A phenylalanine on a loop of the tail completion protein marks the site this nanobody addresses. Beside it, strands of the target present a tryptophan, methionines and an isoleucine, with charged residues around the rim. All structures and changes in binding described here are predicted, not measured.

Target: MTLNQIISTIQSASESHKQVNKFIVGELDFTEENLKYYPLIWLVPNGFNFDTEGKKVTYNFMLMVLDRHFESQTNMIEVLSDTALILQDIITLCKRNTYQDDVFFSVNGNAEAIMDNKADILAGYGVEINVEVPYSESYCDIPL

Starting nanobody: EVQLVESGGGLVQAGGSLRLSCVASGINASLFFAAWYRQPPGNERDWVATIVSRYTFYADSVKGRFTVSRDNAKNTLYLQMNSLEPEDTATYYCWDARRLIWGQGTLVTVSS

Computed backbone of the complex, before any changes:
Amino acid sequence: MTLNQIISTIQSASESHKQVNKFIVGELDFTEENLKYYPLIWLVPNGFNFDTEGKKVTYNFMLMVLDRHFESQTNMIEVLSDTALILQDIITLCKRNTYQDDVFFSVNGNAEAIMDNKADILAGYGVEINVEVPYSESYCDIPL
Amino acid sequence: EVQLVESGGGLVQAGGSLRLSCVASGINASLFFAAWYRQPPGNERDWVATIVSRYTFYADSVKGRFTVSRDNAKNTLYLQMNSLEPEDTATYYCWDARRLIWGQGTLVTVSS
């Protein structure tokens, strides 16, 4: 499974969620047009590593779920609760959609709250995820 | 109405450093969800760095050399630029991604 296929898997899981309005990936999607829609899922690729002994490649991402709350902040806990559930649902869908593919989604550390202490109306959760895939050593697939 | 004003640009030799500032003013001004972009001469505007809450993200071309930070008390976003290269020559823009507003930009010129 390539990086593009991993991103497409996360995108499909995110867009299948009834509460998700927008999914964006990295810098190319960070545009004025896309940032008008909430709840927003933002996936940021963050490199990869090889484990040649274990024959694995691990791709790293930051996954964020962002939504808006009232200026009074009276619904901030509700927004945090909803975005936390959306984040968990997306990870669950990713794991279920790849169960038989030797692809392993894992969470690295805690999901952390995203909050502004000013009257800004944006809140949510972010977490690091790792996606482990088999490292193919197939000589026939190398474009020589 | 929120307004963004960048400052700190100028001429610097390769290997040098600059610190850019972006001050947000107006009622409920904040730079909680904000970014730096740059426009090299004759080219399109390119993403440089983003801050959302305490999370920071960088374009590969600047990772390890540039640092974005925010001072909430001053409503100011900073871009610390180290190990500057001629390819970093551009007009640098501050962007409030929540309100979808841009500053006027500050010119950075890196000479060989």
């Amino acid at each position: 499974m390539t990086l593009n296929q991993i991103i497409s898997t996360i995108q499909s899981a995110s867009e299948s969620h009834k509460q998700v309005n927008k999914f964006i990936v990295g810098e190319l999607d960070f545009t004025e047009e896309n940032l008008k829609y909430y709840p927003l899922i933002w996936l940021v690729p963050n490199g990869f590593n090889f484990d040649t002994e274990g024959k694995k490649v691990t791709y790293n991402f930051m996954l964020m779920v962002l939504d808006r709350h009232f200026e009074s902040q009276t619904n901030m806990i509700e927004v945090l609760s909803d975005t936390a559930l959306i984040l968990q649902d997306i990870i669950t869908l990713c794991k279920r959609n790849t169960y038989q593919d030797d692809v392993f989604f894992s969470v690295n550390g805690n999901a952390e709250a995203i909050m502004d202490n000013k009257a800004d109306i944006l809140a949510g959760y972010g977490v690091e995820i790792n996606v482990e895939v088999p490292y193919s050593e197939s000589y026939c697939d190398i474009p020589l | 109405e929120v307004q963004l004003v960048e400052s700190g640009g100028g001429l610097v030799q390769a290997g040098g450093s600059l610190r850019l500032s972006c001050v947000a003013s107006g009622i409920n001004a904040s730079l909680f969800f904000a970014a730096w972009y740059r426009q090299p001469p004759g080219n399109e505007r390119d993403w440089v760095a983003t801050i959302v809450s305490r999370y920071t993200f960088y374009a590969d071309s600047v990772k390890g050399r540039f640092t974005v930070s925010r001072d909430n008390a001053k409503n100011t976003l900073y871009l610390q630029m180290n190990s500057l290269e001629p390819e970093d020559t551009a007009t640098y823009y501050c962007w409030d991604a929540r309100r979808l507003i841009w500053g006027q930009g500050t010119l950075v010129t890196v000479s060989s």

Numbering runs sequentially along each chain, without an antibody scheme. The loop phenylalanine is target F30. Every mutation is in the binder, and each candidate is compared with the parent, the best design so far.

Swapping in S53L is predicted to leave the nanobody a weaker binder. Binder S53, in CDR2, rests against target I114, and with leucine there the complex cannot be placed reliably. A hydrophobic neighbour might seem to invite leucine, but room may be short.

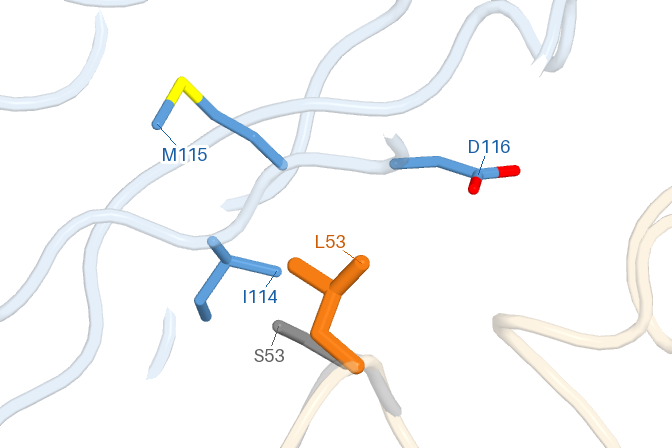
S53L overlaid on the parent's pose near target I114, M115 and D116, with the old side chain gray, the new one orange and target residues blue. Only one of the repeated predictions is pictured each time, with dashes for its possible hydrogen bonds; only those that persist from model to model count as bonds in the text.

Upon Y55R, the complex is expected to form less readily. The CDR2 tyrosine lies against target M62 and I114 and hydrogen-bonds to E112, whereas arginine yields no dependable structure. A possible salt bridge to that glutamate apparently cannot replace a ring covering hydrophobic surface.

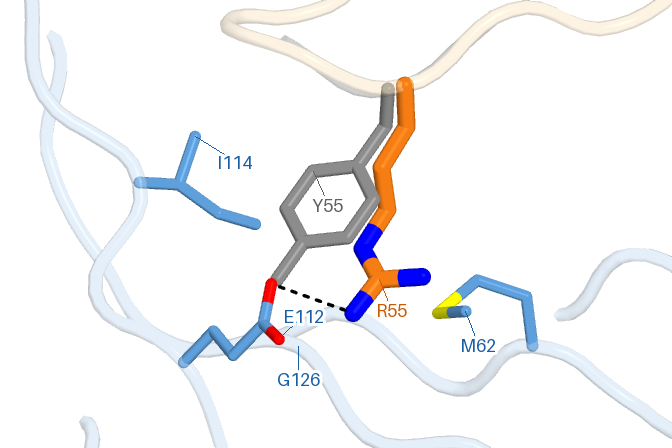
Y55R beside target M62, E112 and I114.

Per the model, S53F probably impairs recognition of the target. The serine's contact with target I114 gives way to an uncertain binding mode, again suggesting too much bulk.

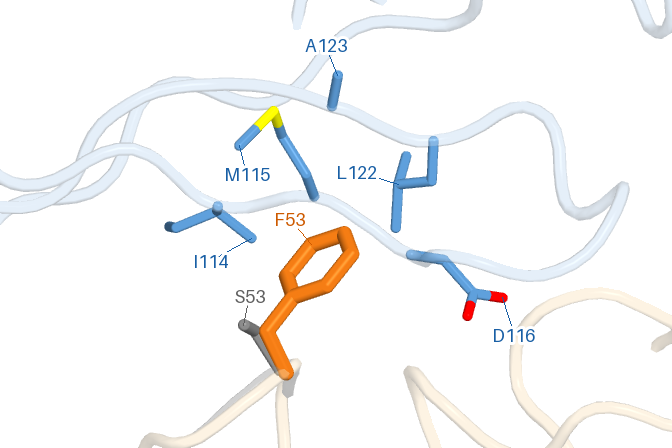
S53F overlaid on the parent's pose near target I114, M115 and D116.

L100F is predicted to make a better binder. The CDR3 leucine touches target E32 and K36; phenylalanine keeps both and also reaches L35. The broader ring plausibly covers more nonpolar surface between the two charged residues. This candidate becomes the parent.

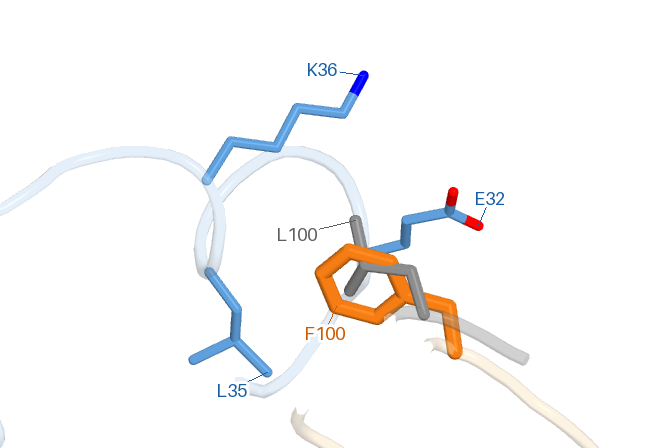
L100F beside target E32, L35 and K36.

Swapping in F33Y is expected to weaken binding greatly. Binder F33, in CDR1, sits among target F30, L35, W42 and L122, and the tyrosine version finds no convincing placement. A hydroxyl is costly to bury without a partner, and in this parent it may fail to reach one.

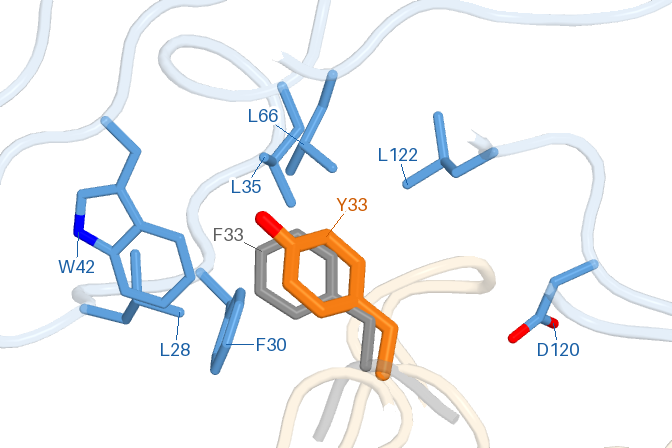
F33Y among target F30, L35, W42 and L122.

Upon F32L, the modelled complex forms about as readily. This CDR1 position keeps target M115 and D116 but lets go of I114. Elsewhere, gains and losses seem to balance: binder V52 picks up target F30 and W42, for example, while binder F33 and T50 lose W42. The parent stays.

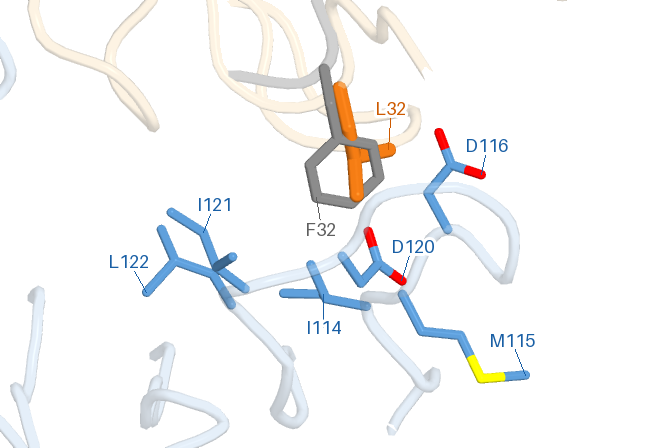
F32L beside target I114, M115 and D116.

Per the model, V52P probably impairs recognition severely. The CDR2 valine only grazes target W42, M64 and I114, so its contacts do not explain why proline leaves no reliable complex. Proline restricts the backbone and removes an amide hydrogen, which may distort the loop.

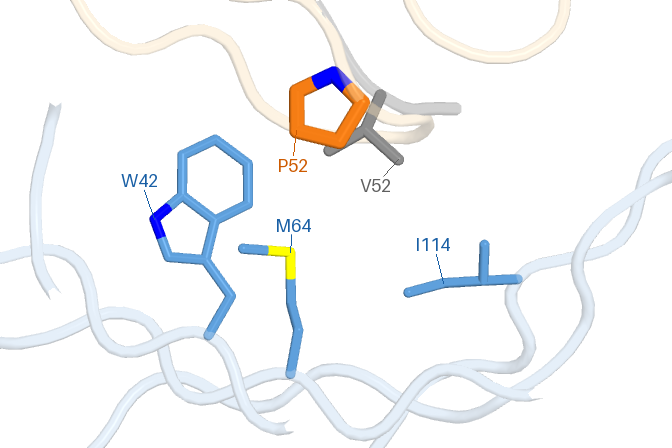
V52P overlaid on the parent's pose near target W42, M64 and I114.

For F100A, the prediction is a much worse binder. The ring spanning target E32, L35 and K36 shrinks to a methyl group, and the docking becomes uncertain. Together with the leucine comparison, this suggests that the position needs enough hydrophobic surface to cover the patch.

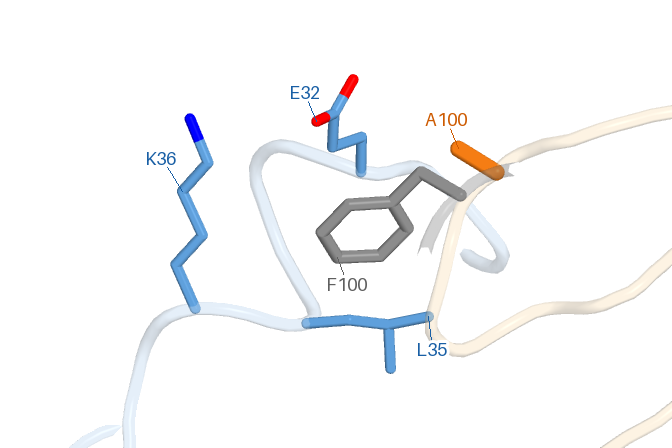
F100A beside target E32, L35 and K36.

Swapping in F32I is predicted to give a far stronger binder. Like leucine, isoleucine keeps target M115 and D116 and gives up I114. Binder V52 now settles against target W42 and I114, while binder F33 loses W42. Branching close to the backbone may help the loops seat, though the contacts alone do not explain so large a difference from leucine. I32 joins F100 in the parent.

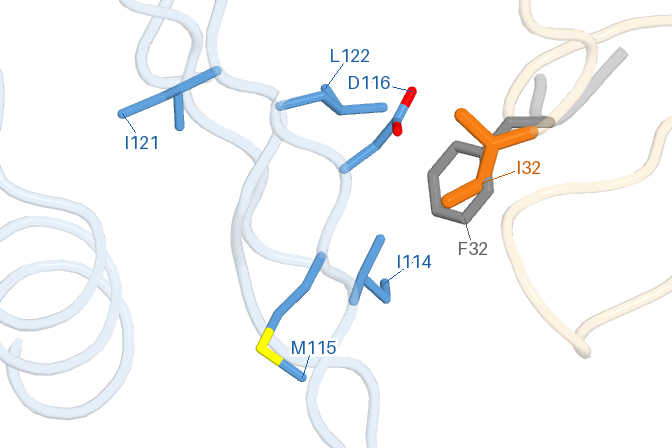
F32I beside target I114, M115 and D116.

Upon S30R, the complex is expected to form much less readily. The CDR1 serine hydrogen-bonds to target D116, and no trustworthy arrangement emerges with arginine. Although its charge complements aspartate, arginine may be too long for that spacing, or be repelled by nearby target K118.

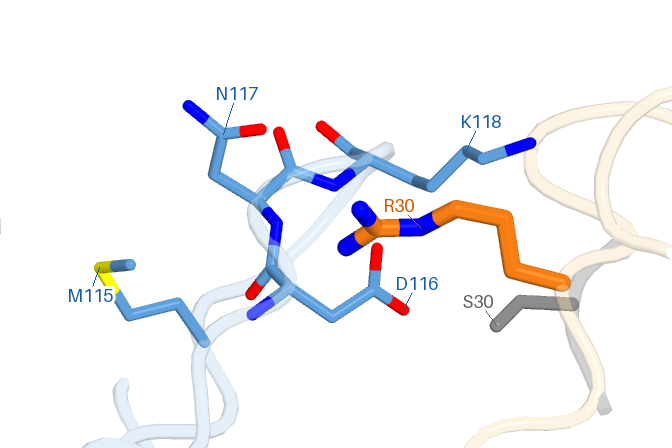
S30R overlaid on the parent's pose near target D116 and K118.

Per the model, V52T+S53E probably does great harm to recognition. In the parent, V52 touches target W42, L66 and I114, and S53 also meets I114; the candidate has no well-defined fit. Both mutations bring more polarity to a hydrophobic surface, a plausible cost, but their effects cannot be separated.

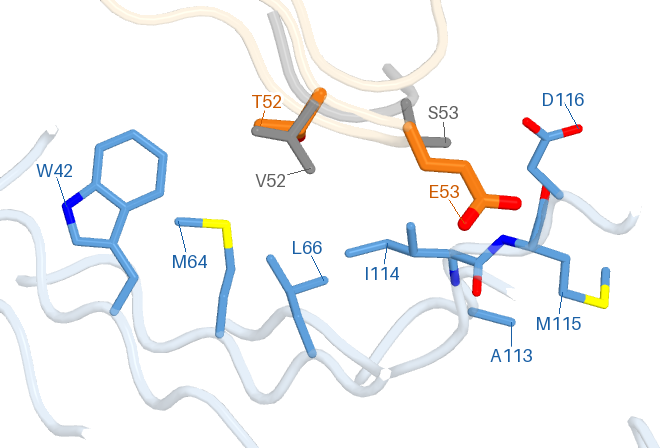
V52T+S53E overlaid on the parent's pose near target W42, L66 and I114.

Y55F comes out as a better binder in the prediction. In the current parent, the tyrosine touches target M62, I114 and G126 and hydrogen-bonds to the G126 backbone. Phenylalanine gives up that bond, keeps the packing and adds target E112, while binder V52 loses target W42. The ring appears to matter more than its hydroxyl. F55 is carried forward.

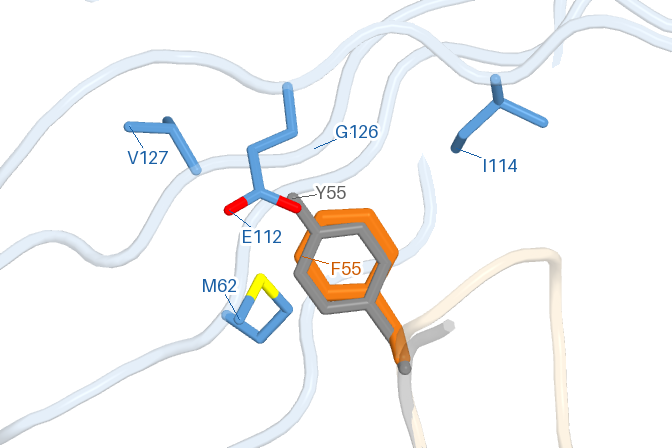
Y55F beside target M62, E112, I114 and G126.

Swapping in N28E+R99Y is predicted to leave an about equally good binder. In CDR1, glutamate touches target K118 and A119 just as asparagine does. In CDR3, an arginine that merely brushes target A119 becomes a tyrosine hydrogen-bonded to D120, and binder V52 regains target W42. The new bond may only repay the cost of displacing water. Neither mutation is kept.

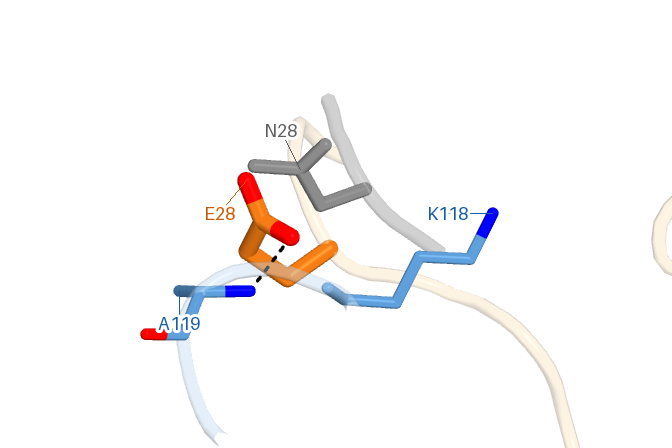
N28E beside target K118 and A119.

Upon F55N, the modelled complex forms far less readily. The ring against target M62, E112, I114 and G126 is gone, and the nanobody's position becomes unclear. Like arginine, asparagine presumably lacks the broad nonpolar face this patch suits.

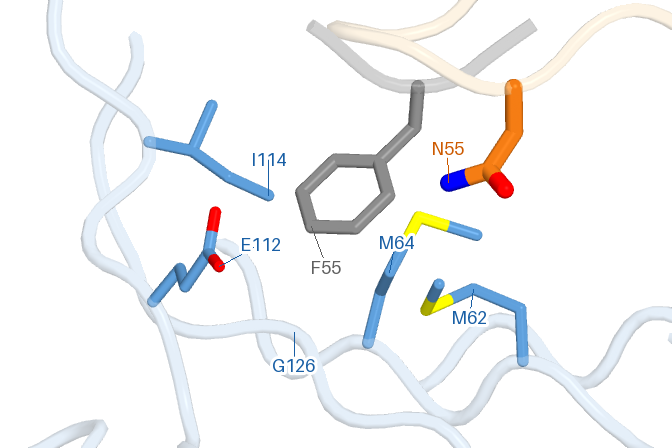
F55N beside target M62, E112, I114 and G126.

Per the model, F100Y probably impairs recognition. Tyrosine keeps target E32 and L35, loses K36, and hydrogen-bonds to R68 and the L35 backbone. Other contacts shift both ways: binder Y37 gains a bond to target D29, for instance, while binder F33 loses target L66 and binder T50 loses target W42. Satisfying the hydroxyl may pull the interface away from better packing.

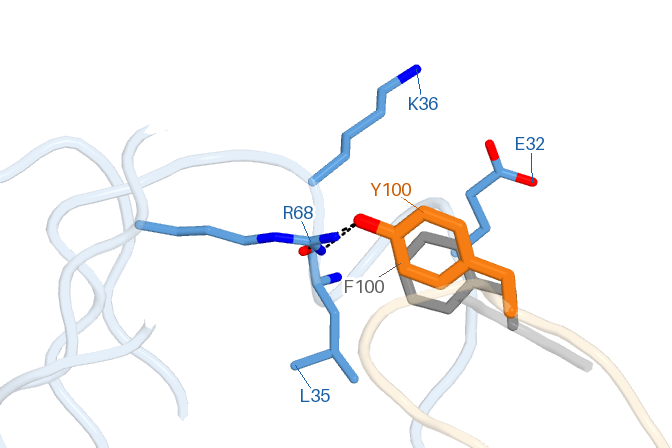
F100Y beside target E32, L35, K36 and R68.

With S53W, the forecast is a much worse binder. Serine fits against target I114, but tryptophan produces no credible complex. The largest replacement fares worse than leucine or phenylalanine does in the earlier parent, consistent with a tight space.

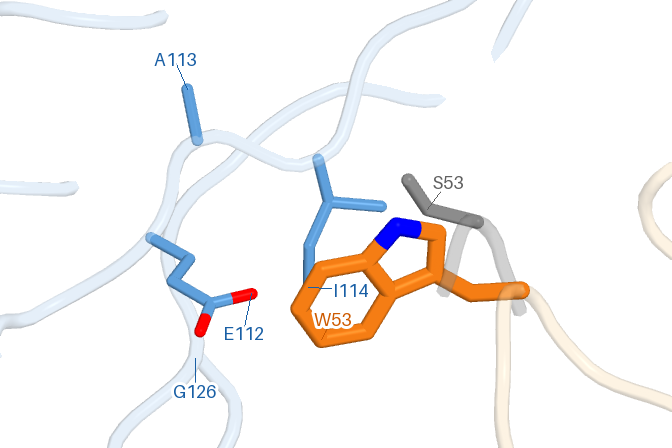
S53W overlaid on the parent's pose near target E112, A113 and I114.

Swapping in F33Y+T50I is expected to leave the nanobody a stronger binder. Binder Y33 keeps target F30, L66 and L122, loses L35 and hydrogen-bonds to Y38. In CDR2, I50 retains threonine's contacts with target F30 and W42 and adds E27. Binder V52 trades target L66 for F30, while binder F55 and F57 gain target M64 and E27, respectively.

F33Y alone is strongly disfavoured in an earlier parent, so context evidently matters. Isoleucine may help seat the tyrosine where its hydroxyl finds a partner, but T50I is never tried alone, and the parent has also acquired I32 and F55. Both mutations are kept, with neither credited separately.

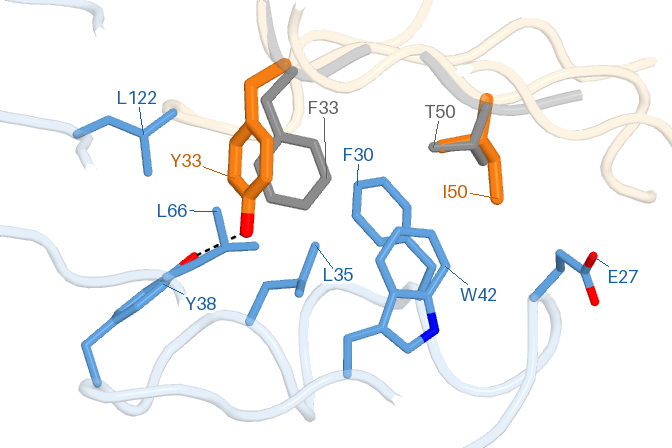
F33Y+T50I among target E27, F30, Y38 and W42.

The best design overall carries F32I+F33Y+T50I+Y55F+L100F and is predicted to bind far better than the start.

Final nanobody: EVQLVESGGGLVQAGGSLRLSCVASGINASLIYAAWYRQPPGNERDWVAIIVSRFTFYADSVKGRFTVSRDNAKNTLYLQMNSLEPEDTATYYCWDARRFIWGQGTLVTVSS

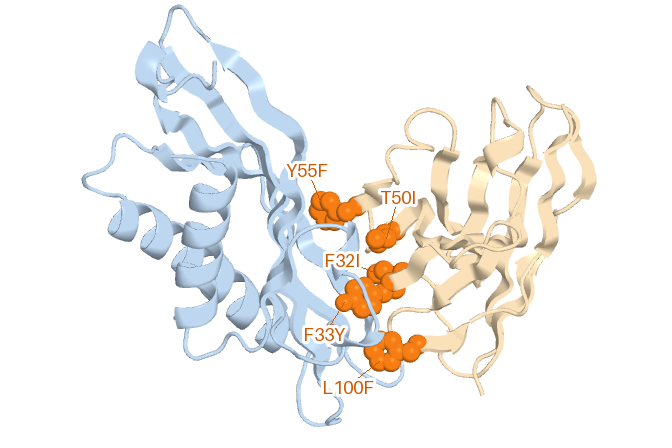
The whole final complex, with the target pale blue, the binder pale orange and side chains that differ from the start as orange spheres.

For this target, the predictions favor close hydrophobic packing around its F30, W42, M62 and I114. On the binder, that means phenylalanine at 55, valine at 52, and tyrosine at 33 in company with isoleucine at 50. They also favor isoleucine at 32, beside target D116, and phenylalanine at 100, against target E32, L35 and K36. Binder F57 and W95 add aromatic packing, and binder R54 and R98 form salt bridges to the acidic rim, though these positions are untested.

The predictions favor keeping the small serines at binder positions 30 and 53, and avoiding proline at 52, polar nonaromatic residues at 55, and either alanine or an added hydroxyl at 100. An extra hydrogen bond is not enough by itself to improve predicted binding; it has to be judged along with the packing around it.